Target, a large polyvalent protein-associated domain-containing protein from the Microgenomates group (possibly a single domain of it): MAKGKRKSKFDKARDKAHRFYFNKWRGNEKTTPAFGQKIRVTRSGWNHLINPYHKRTKVEQARRFEVLPLARKLLEEAQTFQEHRKDNFGHYFAFVGYVGGRKIKVVVRSKTFHGQKFFFSVMIVL

Starting design, a 78-residue minibinder: SAEEFAREFLRRLRRRRRRLGSTVPVRVRFEPRSPRTLAAIVEAADGRELTVFLDLESNRDPRGRPDLDFVDLERILR

The predicted pose of the binder on its target:
Amino acid sequence: MAKGKRKSKFDKARDKAHRFYFNKWRGNEKTTPAFGQKIRVTRSGWNHLINPYHKRTKVEQARRFEVLPLARKLLEEAQTFQEHRKDNFGHYFAFVGYVGGRKIKVVVRSKTFHGQKFFFSVMIVL
Amino acid sequence: SAEEFAREFLRRLRRRRRRLGSTVPVRVRFEPRSPRTLAAIVEAADGRELTVFLDLESNRDPRGRPDLDFVDLERILR
């Protein structure tokens, strides 16, 4: 009897994150306490998340994929951001918290301080 | 204490500057925002800004020391 080829741990994590991002989160964003608005989840945010330019190992990237649902939870629950950064290209707001036993940092971007917020990245804080 | 956090923030800033070889001029100031929150404000000469709201109670490691690992100093120093 023939067995199908098994997905790697990385492939499983990526595929699950992709389904969550596009099917569960995008289009179902909730108003967030910190901004009083929905943080938009877009194709551009996904492309940034998977961007190989950052030279992450497959293990590091899989970990980011695994915590993506926790990023949503943090943004929906956090009362305020903990870091704000401004440059010529816009504003970046970072949320830091323990969710699901992991310390994570989620970055949200906007063109102007009060403008529309977009999910930008998630990372595990070591 | 707020002083403890400010001292640790400045130590990390100097260390990161050295590691990066950064020559970007920055000014740093600290402003209490509440009994629990200290704002660390960094202004680069080119107009970039970084504000970090340090939680004097929760931003600590298991030994009770300031834990500032979440702070992205690289982006203001490059």

The site centred on a target strand running from Gln82 to Asp87, with Phe81 just before it. The binder's third strand paired with it through backbone hydrogen bonds, while a binder loop reached a neighbouring target patch of Val96, Val125, Lys103 and Lys105.

All structures and binding outcomes here were computed, and none was measured. Each step edited the best design so far, called the parent.

## Step 1: positions 51 and 53

The binder's third strand took two edits, threonine 51 to arginine and phenylalanine 53 to isoleucine. Their backbones had paired with target His84 and Gln82, respectively, and Phe53 had rested against target Phe81 and Gln82. The edits made for a far worse predicted binder. No reliable complex emerged, so loss of the ring's packing was only a possible cause.

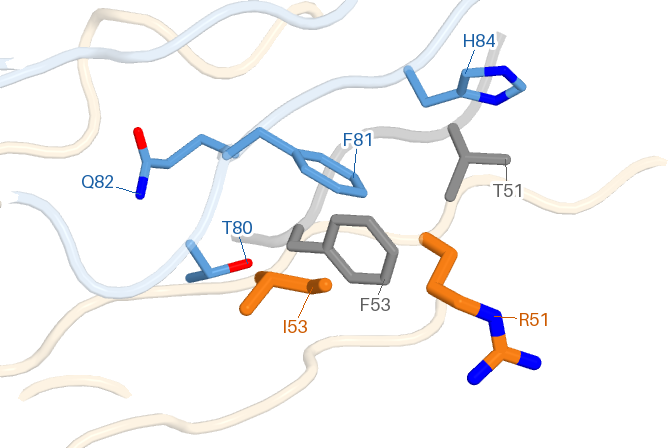
Phenylalanine 53 to isoleucine and threonine 51 to arginine, with old side chains gray, new ones orange, and target residues including Phe81, Gln82 and His84 blue. Throughout, dashed lines are the polar contacts of just the one model drawn; only those that persist from model to model count as bonds in the text.

## Step 2: positions 67 and 70

The loop edits were aspartate 67 to arginine and phenylalanine 70 to isoleucine. Asp67 had formed a salt bridge with target Lys103, and Phe70 had covered target Gln82, Val96 and Val125 while its backbone hydrogen-bonded to Lys105. The variant showed a loss in predicted affinity.

Arg67 found no steady partner, and Ile70 kept only the two valines. Elsewhere, two hydrogen bonds to target Gln82 vanished, and binder Val52 replaced Leu50 against target Glu83. Reversing a charge and shrinking a side chain may together have loosened the loop.

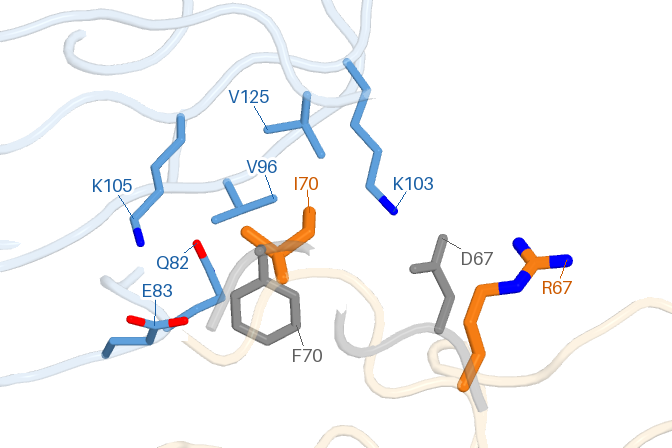
Phenylalanine 70 to isoleucine and aspartate 67 to arginine, with target Gln82, Val96, Lys103, Lys105 and Val125.

## Step 3: positions 48 and 71

This step changed arginine 48 to phenylalanine and valine 71 to tyrosine. Strand residue Arg48 had lain against target Asp87, and loop residue Val71 had grazed target Glu83 and Lys105. Compared with the parent, the variant ranked far lower for predicted binding. It could not be placed confidently, perhaps because a positive charge beside an acid was lost or because tyrosine crowded the loop.

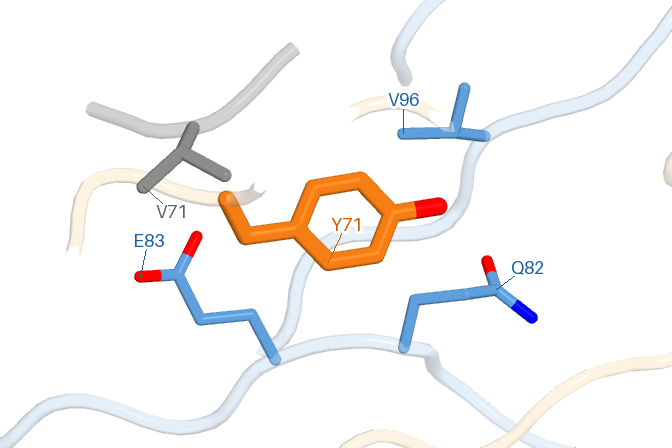
Valine 71 to tyrosine, with target Gln82, Glu83 and Val96.

## Step 4: positions 55 and 69

The edits were aspartate 55 to histidine in the strand and aspartate 69 to valine in the loop. Asp55 had only brushed target Gln82, as Asp69 had target Val125 and Leu126. In sum, the prediction was an improvement, and this variant became the parent.

His55 now packed against Gln82, while Val69 just reached Val125. The imidazole ring plausibly offered the glutamine more surface, although neither edit was tested alone.

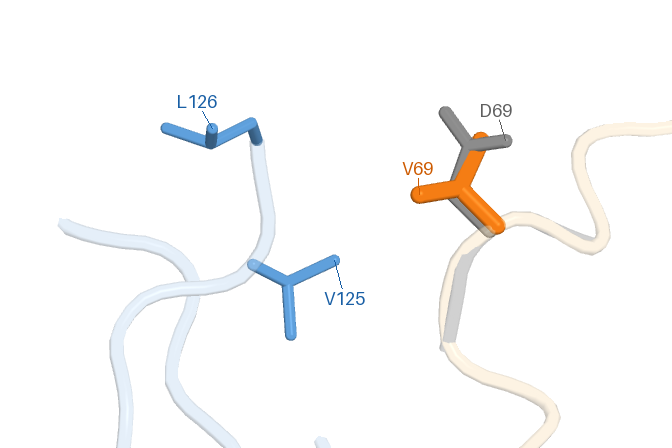
Aspartate 69 to valine, with target Val125 and Leu126.

## Step 5: positions 46 and 76

Next came aspartate 46 to arginine in a loop and isoleucine 76 to leucine in the second helix. Neither old residue had touched the target steadily. The pair sharply weakened predicted affinity. The bound arrangement became uncertain, and the contacts did not explain why.

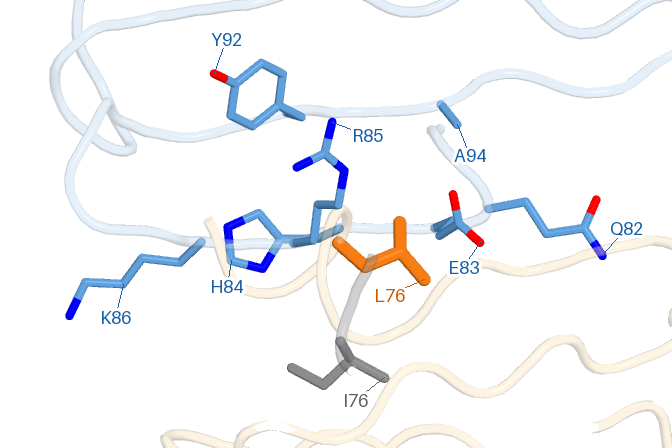
Isoleucine 76 to leucine, overlaid on the parent's pose, with target Gln82 through Lys86, Tyr92 and Ala94.

## Step 6: positions 70 and 72

The loop received phenylalanine 70 to glutamine and aspartate 72 to glutamate. Phe70 had sat on target Gln82, Val96 and Val125, and Asp72 had made a backbone hydrogen bond to target Glu83. Against the target, these made for a much poorer binder in the model.

Gln70 kept Val125 and the backbone bond to target Lys105, and Glu72 gained a salt bridge with that lysine. Binder His55 left Gln82, and Val52 displaced Leu50 at Glu83. The new charge pair apparently could not offset the lost packing.

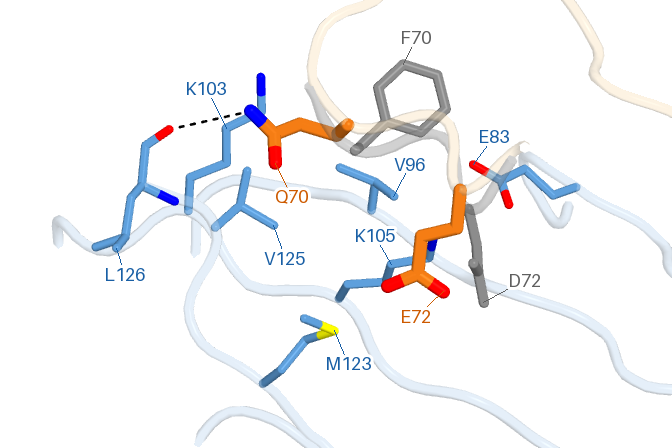
Phenylalanine 70 to glutamine and aspartate 72 to glutamate, with target Glu83, Val96, Lys105 and Val125.

## Step 7: positions 59 and 75

The edits were asparagine 59 to glutamine and arginine 75 to phenylalanine. Loop residue Asn59 had hydrogen-bonded to target Gln82, and helix residue Arg75 had leaned on target Arg85 despite their like charges. A large loss in predicted affinity followed. No dependable structure was available to show which edit mattered, though the longer amide may have fitted Gln82 poorly.

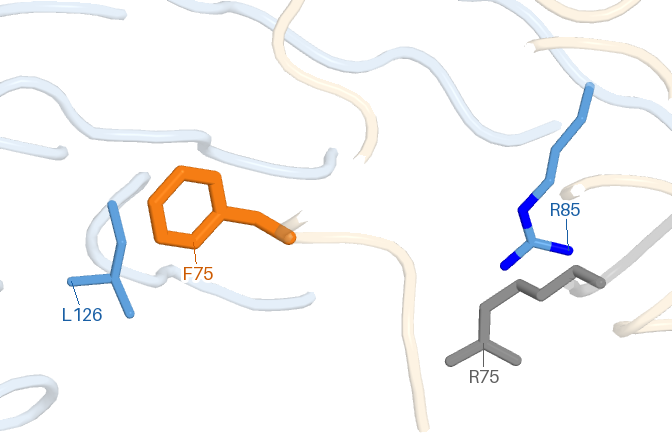
Arginine 75 to phenylalanine, overlaid on the parent's pose, with target Arg85 and Leu126.

## Step 8: positions 50 and 53

The strand took leucine 50 to tryptophan and phenylalanine 53 to serine. Leu50 had packed against target Glu83, and Phe53 against target Phe81 and Gln82. Benchmarked against the parent, the variant ranked far lower for computed binding. Its placement was unresolved. Tryptophan may have been too bulky, or serine too small to cover Phe81.

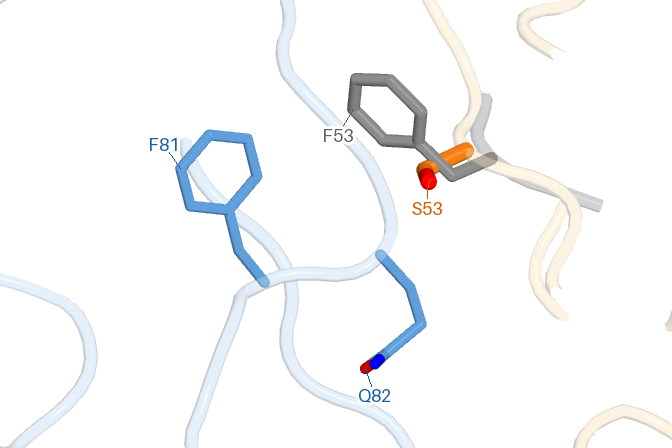
Phenylalanine 53 to serine, with target Phe81 and Gln82.

## Step 9: positions 53 and 67

This step combined phenylalanine 53 to isoleucine with aspartate 67 to asparagine. The ring had met target Phe81 and Gln82, and the acid had paired with target Lys103. The predicted result was a major setback.

Ile53 held Gln82 but lost Phe81, Asn67 scarcely reached Lys103, and binder Phe70 slipped off target Val125. Since the backbone pairing survived, the loss probably lay in aromatic packing, charge pairing or both.

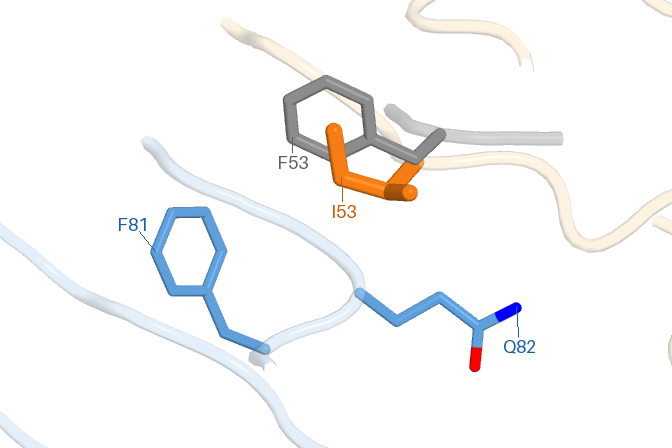
Phenylalanine 53 to isoleucine, with target Phe81 and Gln82.

## Step 10: positions 48 and 75

The edits were arginine 48 to aspartate and arginine 75 to glutamine. These arginines had touched target Asp87 and Arg85, respectively. Replacing them greatly weakened modelled affinity. No trustworthy pose remained, and repulsion between the new Asp48 and target Asp87 was one possible reason.

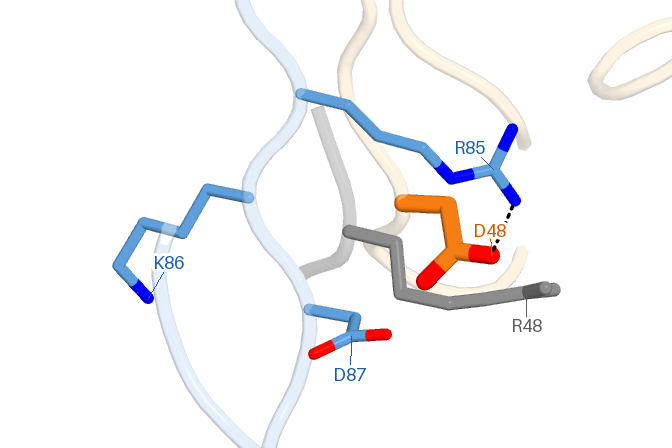
Arginine 48 to aspartate, with target Arg85, Lys86 and Asp87.

## Step 11: positions 69 and 71

The loop took valine 69 to methionine and valine 71 to arginine. Val69 had lightly touched target Val125, and Val71 target Glu83 and Lys105. The pair made for a far weaker predicted binder. The model settled on no clear complex, perhaps because the longer side chains disturbed the loop or Arg71 repelled Lys105.

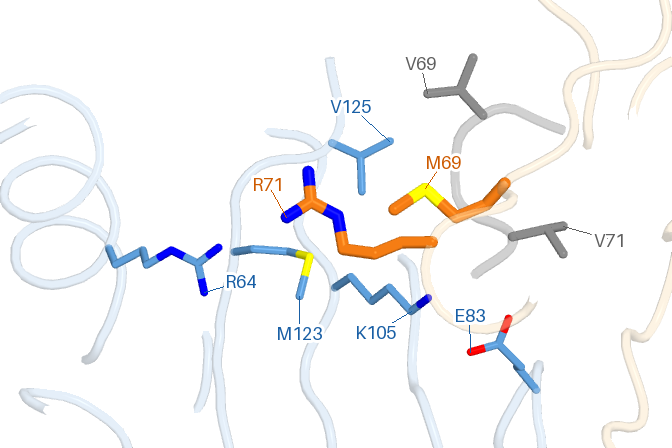
Valine 69 to methionine and valine 71 to arginine, overlaid on the parent's pose, with target Glu83, Lys105 and Val125.

## Step 12: positions 49 and 67

Here the edits were glutamate 49 to arginine and aspartate 67 to glutamate. Strand residue Glu49 had both paired its backbone with target Lys86 and packed against it, while Asp67 had bridged to target Lys103. The variant showed a steep drop in predicted affinity.

Arg49 kept only the backbone bond, and Glu67 retained the salt bridge. A positive charge beside Lys86 was a likely cost, but the extra length at 67 could also have mattered.

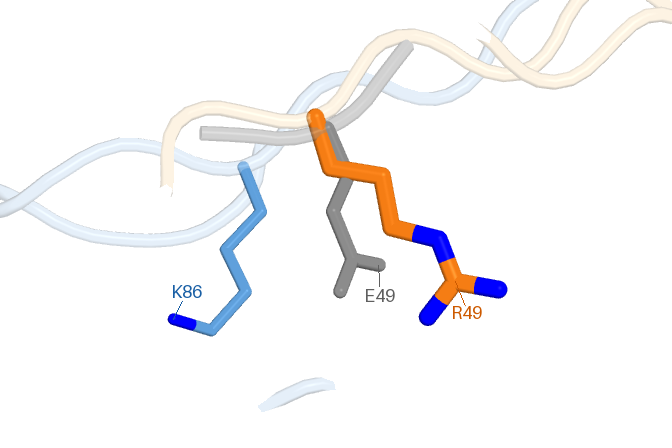
Glutamate 49 to arginine, with target Lys86.

## Step 13: positions 48 and 49

The strand received arginine 48 to proline and glutamate 49 to leucine. The old residues had contacted target Asp87 and Lys86, respectively. Set beside the parent, the variant ranked far lower for expected binding. It had no convincing bound position. Proline may have distorted the strand, and both charges complementing this end of the site were gone.

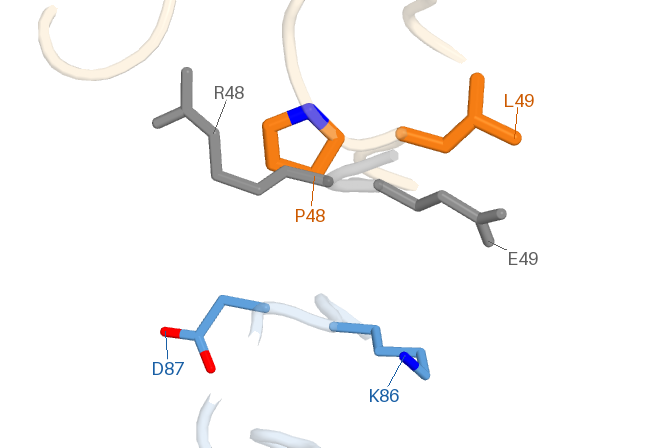
Glutamate 49 to leucine and arginine 48 to proline, with target Lys86 and Asp87.

## Step 14: positions 71 and 72

The loop edits were valine 71 to isoleucine and aspartate 72 to glutamate. Val71 had skimmed target Glu83 and Lys105, and Asp72 had made a backbone bond to Glu83. Overall, this was a severe predicted setback. The complex could not be modelled reliably, although each side chain had grown by only one carbon, suggesting that space here was tight.

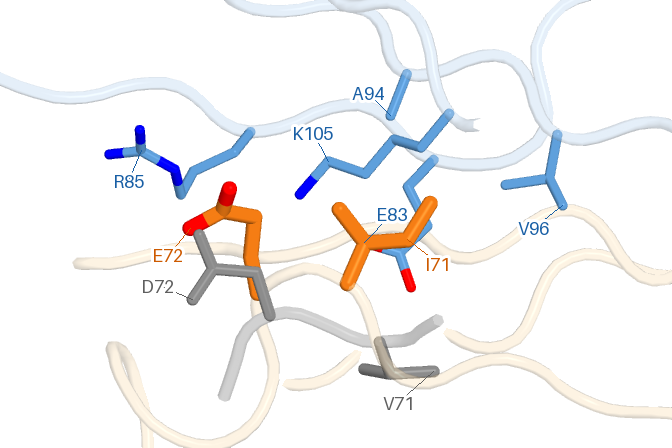
Valine 71 to isoleucine and aspartate 72 to glutamate, with target Glu83, Arg85, Val96 and Lys105.

## Step 15: positions 49 and 75

This step changed glutamate 49 to glutamine and arginine 75 to proline. Glu49 had lain along target Lys86, and Arg75 against target Arg85. The edits left predicted affinity about as it was, and the parent was kept.

Gln49 retained the backbone bond to Lys86 but not the packing, and Pro75 met Arg85 without a like charge. Either both edits were mild, or relief from repulsion balanced a loss at 49.

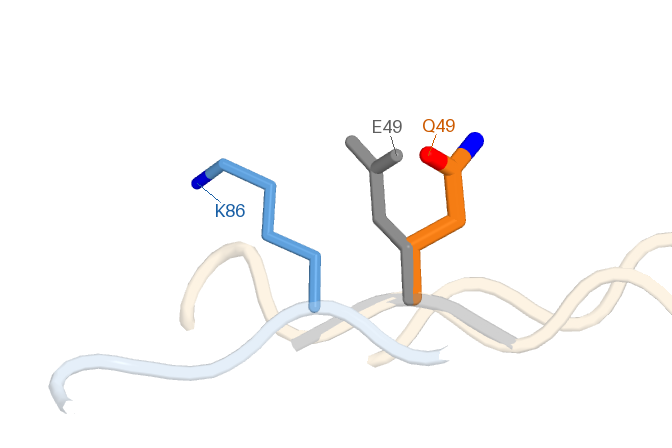
Glutamate 49 to glutamine, with target Lys86.

## Step 16: positions 69 and 72

The loop took valine 69 to aspartate, restoring the starting residue, and aspartate 72 to serine. Val69 had grazed target Val125, and Asp72 had made its backbone bond to target Glu83. These made for a better predicted binder, which became the parent.

Ser72 kept the backbone bond and added hydrogen bonds to target Glu83 and Lys105, while Asp69 only brushed target Val125 and Leu126. A small, neutral hydroxyl could plausibly engage both charged groups without repelling Glu83, though the serine was never tested alone.

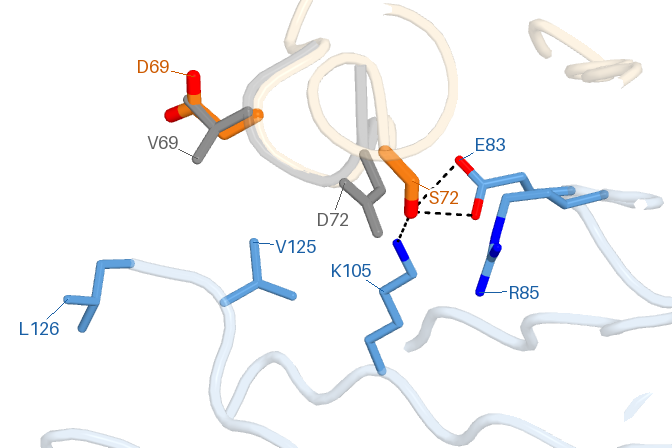
Aspartate 72 to serine and valine 69 to aspartate, with target Glu83, Lys105, Val125 and Leu126.

## Step 17: positions 72 and 75

The edits were serine 72 to histidine and arginine 75 to tyrosine. Ser72 had hydrogen-bonded to target Glu83 and Lys105, and Arg75 had rested on target Arg85. The variant gave a large loss in computed affinity. Its pose was uncertain, possibly because one or both rings were too large to fit.

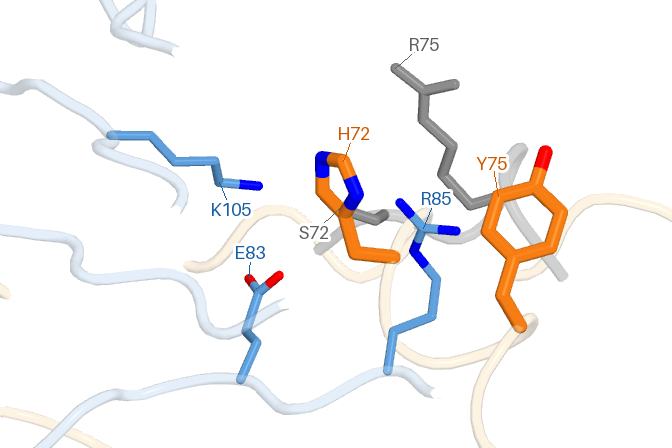
Serine 72 to histidine and arginine 75 to tyrosine, with target Glu83, Arg85 and Lys105.

## The resulting design

The best design overall came from step 16: SAEEFAREFLRRLRRRRRRLGSTVPVRVRFEPRSPRTLAAIVEAADGRELTVFLHLESNRDPRGRPDLDFVSLERILR

It differed from the start only by aspartate 55 to histidine and aspartate 72 to serine. Its predicted binding was far better than the start's, and its interface was modelled with confidence.

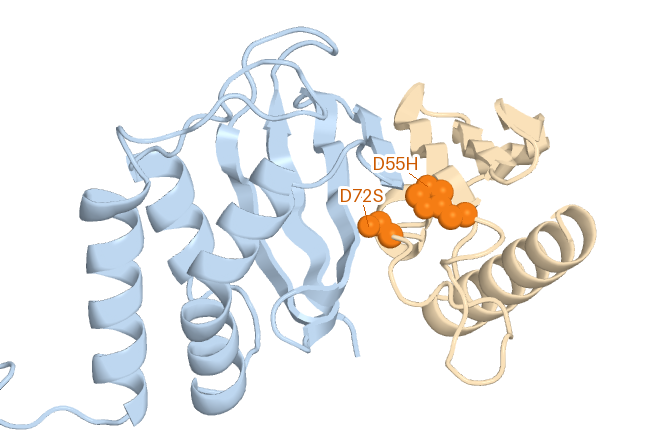
The final complex, with the target pale blue, the binder pale orange, and the changed side chains, His55 and Ser72, as orange spheres.

## What the target wanted

The predictions favoured a binder strand whose backbone at 49, 51 and 53 paired with target Lys86, His84 and Gln82. Along it, they favoured arginine at 48 beside target Asp87, glutamate or perhaps glutamine at 49, leucine at 50, and phenylalanine at 53 against target Phe81. Binder His55 and Asn59 added contacts to target Gln82.

In the loop, the preferred design had an acid at 67 for target Lys103, phenylalanine at 70 over target Val96 and Val125, a compact valine at 71, and serine at 72 linking target Glu83 and Lys105.

Because every edit came paired with another, the cautions for single positions remained inferences. The predictions argued against removing either interface phenylalanine, reversing the charge at 48, 49 or 67, placing an aromatic ring at 75, and enlarging the side chains at 71 and 72.